An aspartate stands out on the target, a semialdehyde dehydrogenase NAD-binding domain-containing protein from Pseudomonadota: it places a charge on a strand within a largely hydrophobic site.

Target sequence: MKTVLILGATGQVGQALLQLALQHPEISRVVAPTRRPLPPHANLDNPLVAYEALPEDATWWKADLALCGLGTTLRQAKSQAGFFRVDHDYVLAAAGLAQRAGTPAFDLVSSLGADASSRLFYLRTKGETEQALTTLGFA

Starting minibinder, 91 residues: VRDSRELRLGLTVGYLASVFQKAFEEGKEKLAKRIAAKMKRLLSQVSEERRRSTVAAVRELWKARGKSEEEFQHMLKEVESGSAAAEKAAQ

Predicted structure:
Amino acid sequence: MKTVLILGATGQVGQALLQLALQHPEISRVVAPTRRPLPPHANLDNPLVAYEALPEDATWWKADLALCGLGTTLRQAKSQAGFFRVDHDYVLAAAGLAQRAGTPAFDLVSSLGADASSRLFYLRTKGETEQALTTLGFA
Amino acid sequence: VRDSRELRLGLTVGYLASVFQKAFEEGKEKLAKRIAAKMKRLLSQVSEERRRSTVAAVRELWKARGKSEEEFQHMLKEVESGSAAAEKAAQ
Repeated sequence: MKTVLILGATGQVGQALLQLALQHPEISRVVAPTRRPLPPHANLDNPLVAYEALPEDATWWKADLALCGLGTTLRQAKSQAGFFRVDHDYVLAAAGLAQRAGTPAFDLVSSLGADASSRLFYLRTKGETEQALTTLGFA
Repeated sequence: VRDSRELRLGLTVGYLASVFQKAFEEGKEKLAKRIAAKMKRLLSQVSEERRRSTVAAVRELWKARGKSEEEFQHMLKEVESGSAAAEKAAQ
């Protein structure tokens, strides 16, 4: 039986991951840190957090697997800097905390199609985030 | 640790099925085919037992979202026909 950490569980990507994880027979506990409460579920642990100030000493950073659905659009972010903050800075802060706590794998699911060398700011940002994640030394 | 890798791949396939559903509903046929090709490649990397449990979980997700069995079978058909060439062309 596994514990899965899901970041960005209120977004479109994260809600799909949450729903799949909560109904998965091999997963007994899902930890989903969110800004606003999720609907309760027997297998769900839903700590309320601000991504600007993640709790560094929380024991729930240690899981069997972390899946990250964090992301925004340029419209929602209202600037390239705001987009970079969510899609790069928040993702890497969470990944670092999970790695330090001993979580063996961290998957940025929302970055499919990412390319750090792309001229498109959106794909480049997601690619840079994936490259930075690789340097953290996850399996 | 092998269990964790296969679990990760299965959950990623489940996520991609959701993205396929949205792409199909929006009429984005090229995107849907790219997603299906990626799903095929990931499913080839897990045991048949994991593949079956993943497909069953996706079926239950689609039923919960009010999607028909016919729509689910269409997605599976696109996954079976996926190719590396289709995945590359969509990148």

All structures and outcomes here are computed predictions, not measurements. The binder lays helix 1 across the site, with helix 3 alongside. Substitutions are always in the binder, and each candidate is built on and compared with the reference, the best design so far.

## Candidate 1: L11Y + R65N

The predicted effect of L11Y + R65N on binding is severely detrimental. Binder L11, on helix 1, rests against target L20 and L67, while R65 on helix 3 only grazes target A16 and Q19. The candidate cannot be placed reliably. Tyrosine may be too large for the leucine's niche, though the two substitutions are not separated.

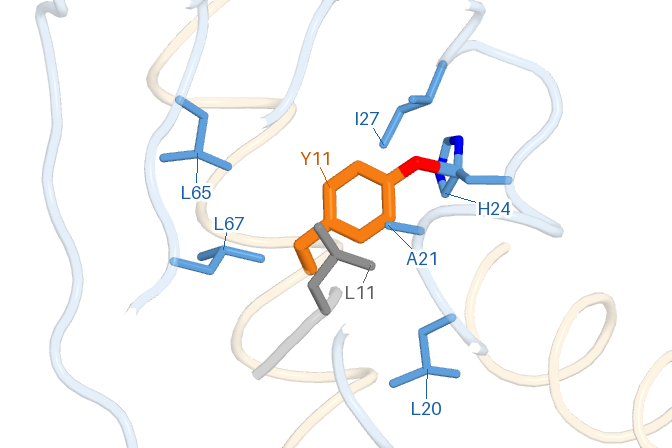
L11Y, with the old side chain gray, the new one orange, and target residues including L20 and L67 blue. The close-ups each come from a single predicted structure, whose polar contacts are dashed; only those that persist from model to model count as bonds in the text.

## Candidate 2: L9K + G14M

L9K + G14M in the binder strengthens predicted binding, and this becomes the reference. Neither residue at position 9 holds a steady contact, but methionine settles against target L20, which glycine hardly reached. The pose shifts, adding a hydrogen bond from binder S4 to the target D64 backbone and contacts from binder R8 and Y15 to target A105 and A16, respectively. Covering L20 plausibly helps, although L9K may contribute.

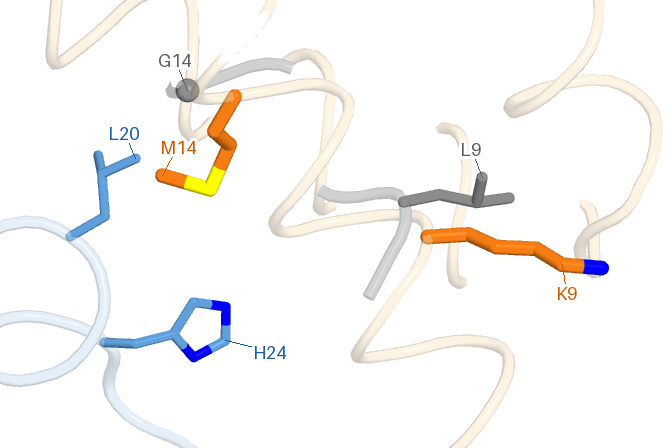
G14M and L9K, with target L20 and H24.

## Candidate 3: T12L + L61I

Once T12L + L61I is introduced, the binder is predicted to be neither tighter nor weaker. Position 12 trades its hydrogen bond to target D107, the site's aspartate, for faint contact with D107 and V109. On helix 3, isoleucine only brushes target L20. The hydrogen bond appears dispensable, and the reference stays.

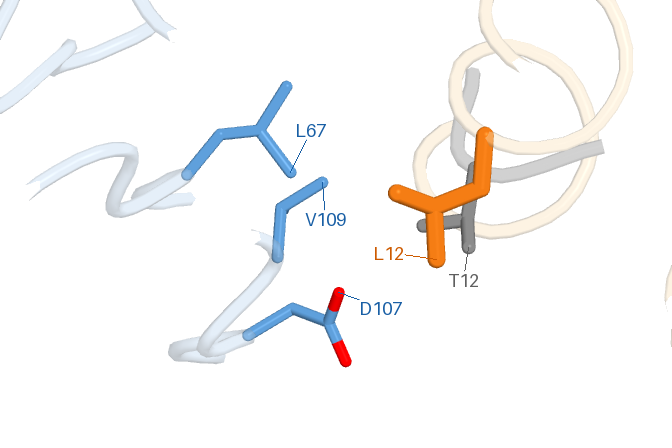
T12L, with target L67, D107 and V109.

## Candidate 4: M14Q

With M14Q, the binder is expected to bind much like the reference. Glutamine still lies against target L20, although binder L61 loses that contact. A long, flexible side chain seems sufficient here, even with a polar tip. M14 is retained.

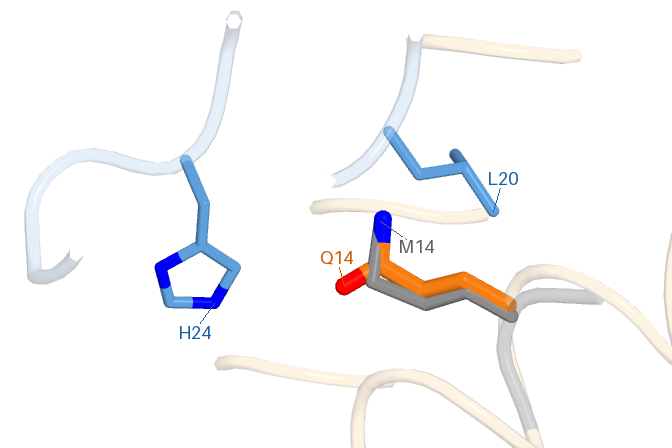
M14Q, with target L20 and H24.

## Candidate 5: R8K + Y15V

The modelled effect of R8K + Y15V is severely detrimental. In the reference, binder R8 forms a salt bridge with target D107, and binder Y15 covers target V13, A16, L17 and V109. No dependable pose emerges for the candidate. Valine probably cannot span the tyrosine's patch, but R8K may share the blame.

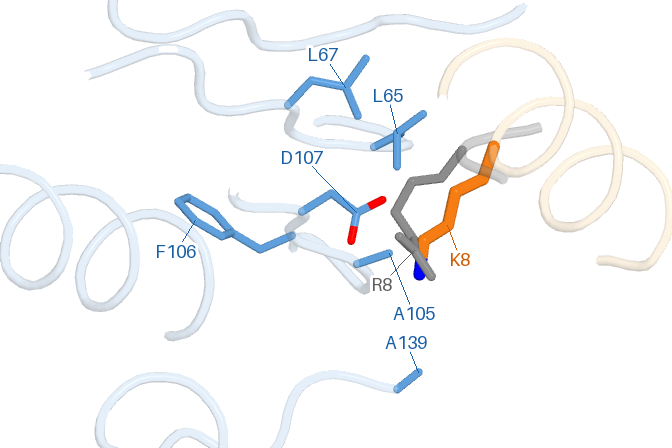
R8K, with target L65, A105 and D107.

## Candidate 6: R8W

R8W weakens predicted binding. Tryptophan stays against target L65 and D107 but gives up the A105 contact and the salt bridge. A rigid, bulky ring may fit poorly against these strands, so the lost charge need not be the cause.

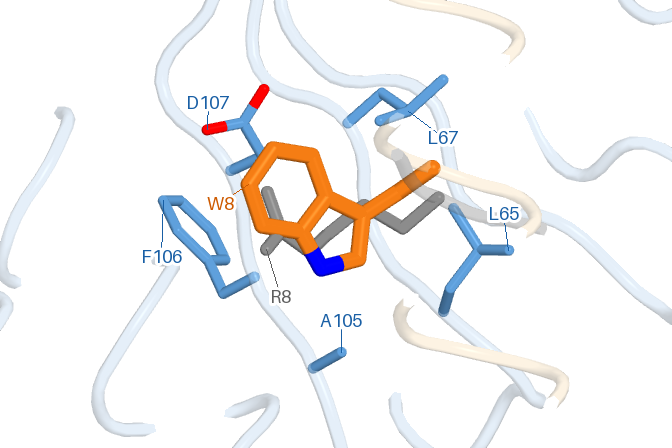
R8W, with target L65, A105 and D107.

## Candidate 7: S53K

Once S53K is introduced, the design becomes a tighter binder in the model, and the new reference. Serine on helix 3 has no lasting contact, whereas lysine just reaches target E26. Binder R8 also picks up target L67. Positive charge near the glutamate may help, although K53 forms no salt bridge here.

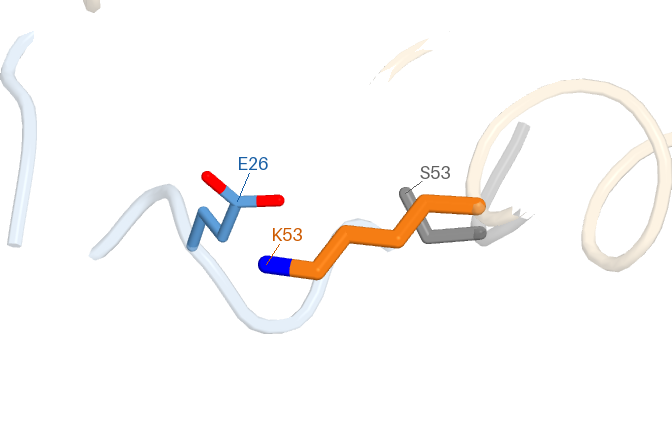
S53K, with target E26.

## Candidate 8: L11V + L31K

With L11V + L31K, the binder is expected to hold the target more loosely. Binder L11 reaches target H24, I27 and L67, while the shorter valine keeps only L67. On helix 2, K31 skims target G113 and K38 gains a hydrogen bond to the target L112 backbone. These additions apparently fail to offset an underfilled niche.

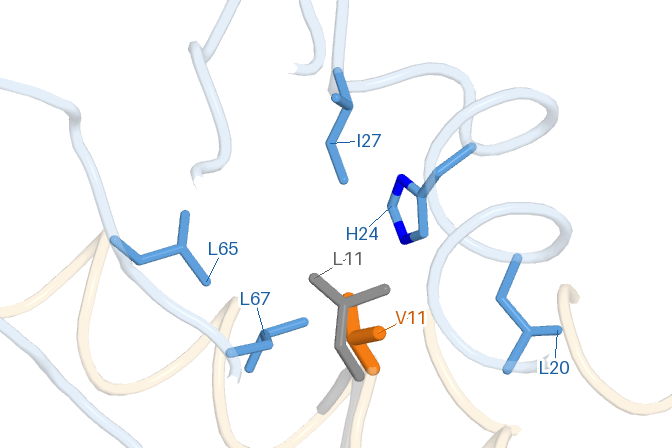
L11V, with target H24, I27 and L67.

## Candidate 9: L31P + Q91L

The computed effect of L31P + Q91L is neutral, and neither is kept. Position 31 in helix 2 and position 91 at the chain's end make no steady target contact before or after, which may explain why even a helix-straining proline is tolerated.

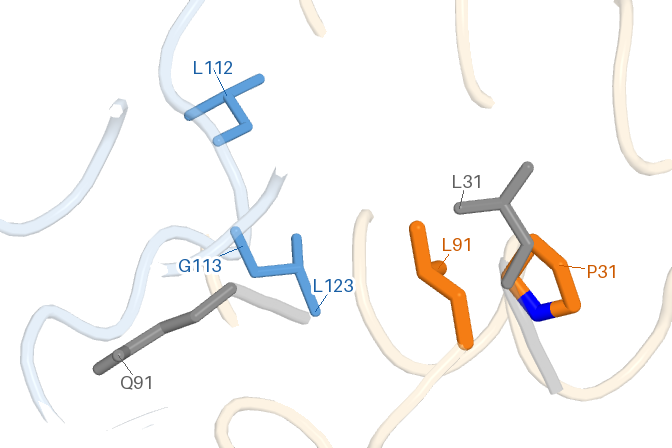
L31P and Q91L, with target L112, G113 and L123.

## Candidate 10: L7V

L7V greatly weakens predicted binding. Leucine, early in helix 1, nestles against target K2, E26 and L65, whereas valine only grazes these and H24. Both side chains are hydrophobic, so leucine's reach, and perhaps its greater preference for helices, seems to matter.

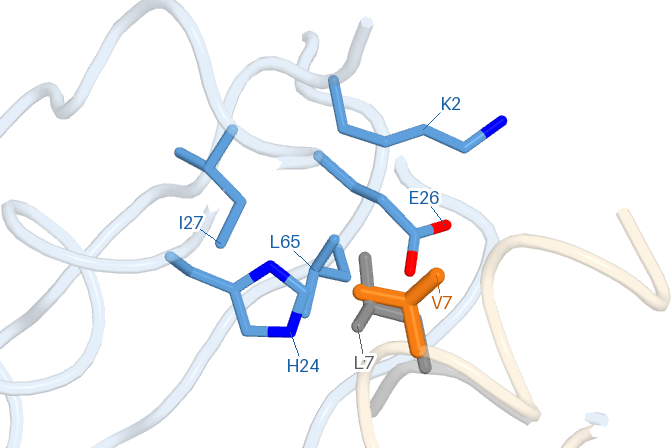
L7V, with target K2, H24, E26 and L65.

## Candidate 11: V1S + R8A

Once V1S + R8A is introduced, predicted binding tightens, and both are carried forward. Serine loosens the binder's contact with target P104. Alanine keeps target L65 but gives up L67, A105 and the D107 salt bridge, while binder R5 moves onto target A105 and binder L11 gains target L20. A small residue at position 8 may let helix 1 seat better, though neither substitution is tested alone.

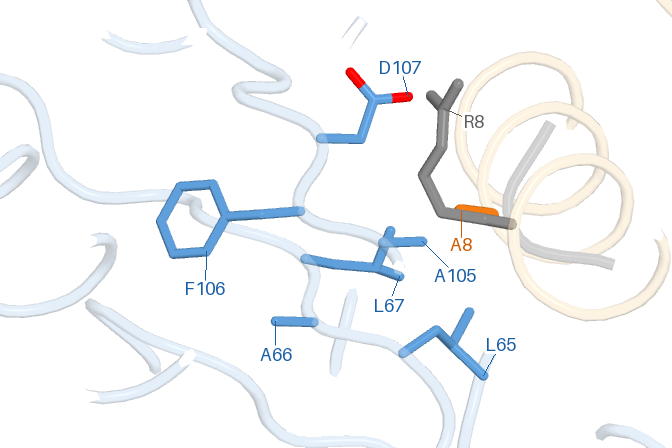
R8A, with target L65, L67, A105 and D107.

## Candidate 12: L7D + I35V

With L7D + I35V, the binder is predicted to bind far more loosely. Aspartate forms a salt bridge with target K2, but binder D3 loses its own, and position 7 no longer meets target E26 or L65. On helix 2, V35 scarcely reaches target L112. The new charge pair is probably a poor exchange for hydrophobic packing.

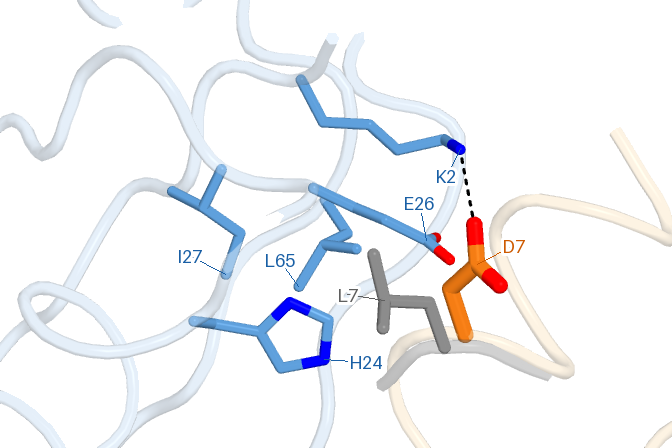
L7D, with target K2, E26 and L65.

## Candidate 13: M14Y + L31F

The predicted effect of M14Y + L31F is strongly detrimental. Tyrosine keeps contact with target L20, but binder L11 and L61 both lose it. F31 lacks leucine's light touch on target L112. The tyrosine ring may crowd its neighbours away from L20, though its effect is not isolated.

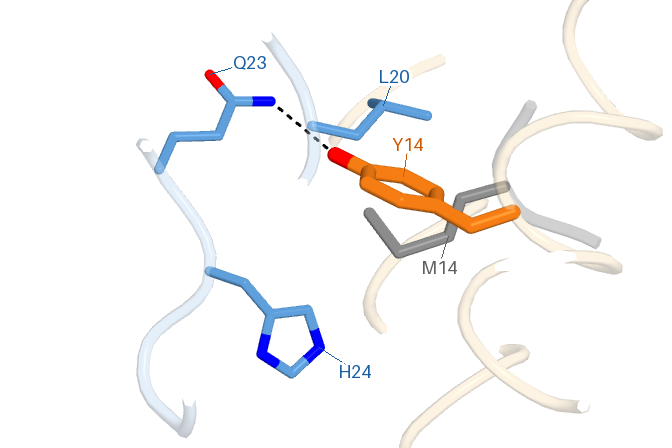
M14Y, with target L20, Q23 and H24.

## Candidate 14: Y15M + I35V

Y15M + I35V sharply weakens modelled binding. Methionine retains target L17 and V109 but leaves V13 and A16, while V35 still sits against target L112. The contacts point to the loss of the broad aromatic ring, without excluding a cost from I35V.

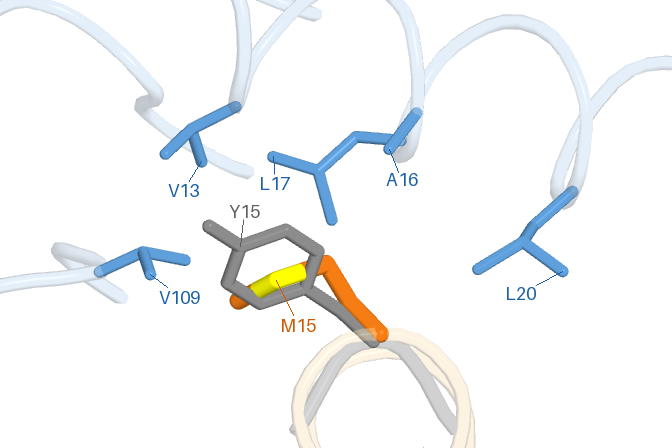
Y15M, with target V13, A16, L17 and V109.

## Candidate 15: A8F + L11F

Once A8F + L11F is introduced, the design is predicted to be a far weaker binder. F8 adds target L67 and D107, and F11 adds target L17 and A21 while losing H24. The wider contacts do not explain the result, but two large rings may keep helix 1 from seating well.

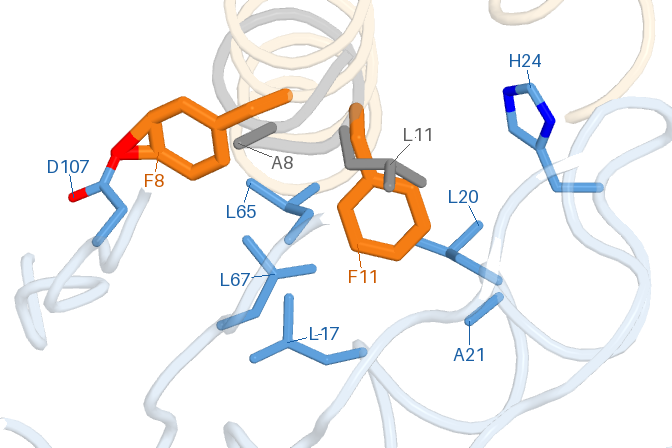
L11F and A8F, with target L17, A21, L67 and D107.

## Candidate 16: R34H + R50L

With R34H + R50L, the binder is expected to bind much more loosely. Position 34 on helix 2 loses target L112, and position 50 on helix 3 loses its salt bridge to target E26. Binder K53 takes up a bridge to E26, apparently without making up the difference. Either loss could be responsible.

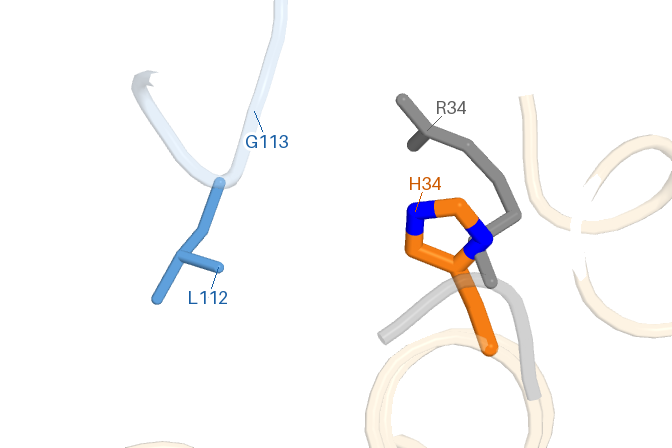
R34H, with target L112 and G113.

## Candidate 17: R50K

The computed effect of R50K is detrimental. Lysine preserves the salt bridge to target E26, but binder D3 loses its bridge to target K2 and binder R5 leaves target A105. Charge alone seems insufficient, and arginine's longer, forked side chain may support a better geometry.

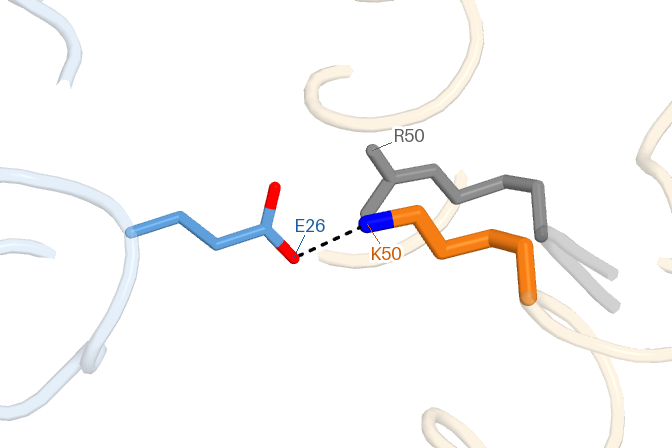
R50K, with target E26.

## Candidate 18: T12I

T12I leaves predicted binding about as it is, so the reference stands. Isoleucine replaces the hydrogen bond to target D107 with packing against L67 and D107, and keeps V109. Nonpolar contact seems an even trade for the polar one.

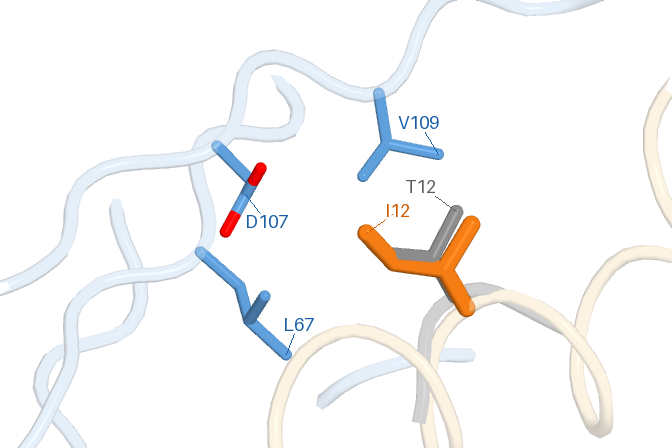
T12I, with target L67, D107 and V109.

## The best design

Candidate 11 is the best overall, carrying V1S + R8A + L9K + G14M + S53K. It is predicted to bind far better than the start, with a confidently modelled interface.

Final sequence: SRDSRELAKGLTVMYLASVFQKAFEEGKEKLAKRIAAKMKRLLSQVSEERRRKTVAAVRELWKARGKSEEEFQHMLKEVESGSAAAEKAAQ

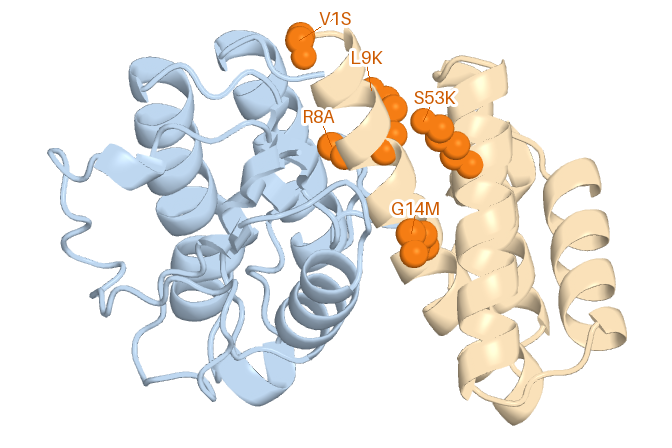
The final complex, with the target pale blue, the binder pale orange, and side chains that differ from the start as orange spheres.

## What the target wants

The predictions favor a closely fitted hydrophobic face on binder helix 1: leucine at 7 against target K2, E26 and L65, leucine at 11 among target L20, H24, I27 and L67, and tyrosine at 15 across target V13, A16, L17 and V109. Alanine suits position 8, and flexible methionine or glutamine suits 14. Target D107 appears to need no salt bridge, and the neighbouring binder position 12 accepts threonine or an aliphatic residue.

At the edges, the predictions favor arginine at 50 and lysine at 53 near target E26, and keeping binder R34 and I35 against target L112. They disfavor valine at 7 and 11, aspartate at 7, smaller residues at 15, and aromatic rings at 8, 11 and 14, although much of that evidence comes from paired substitutions.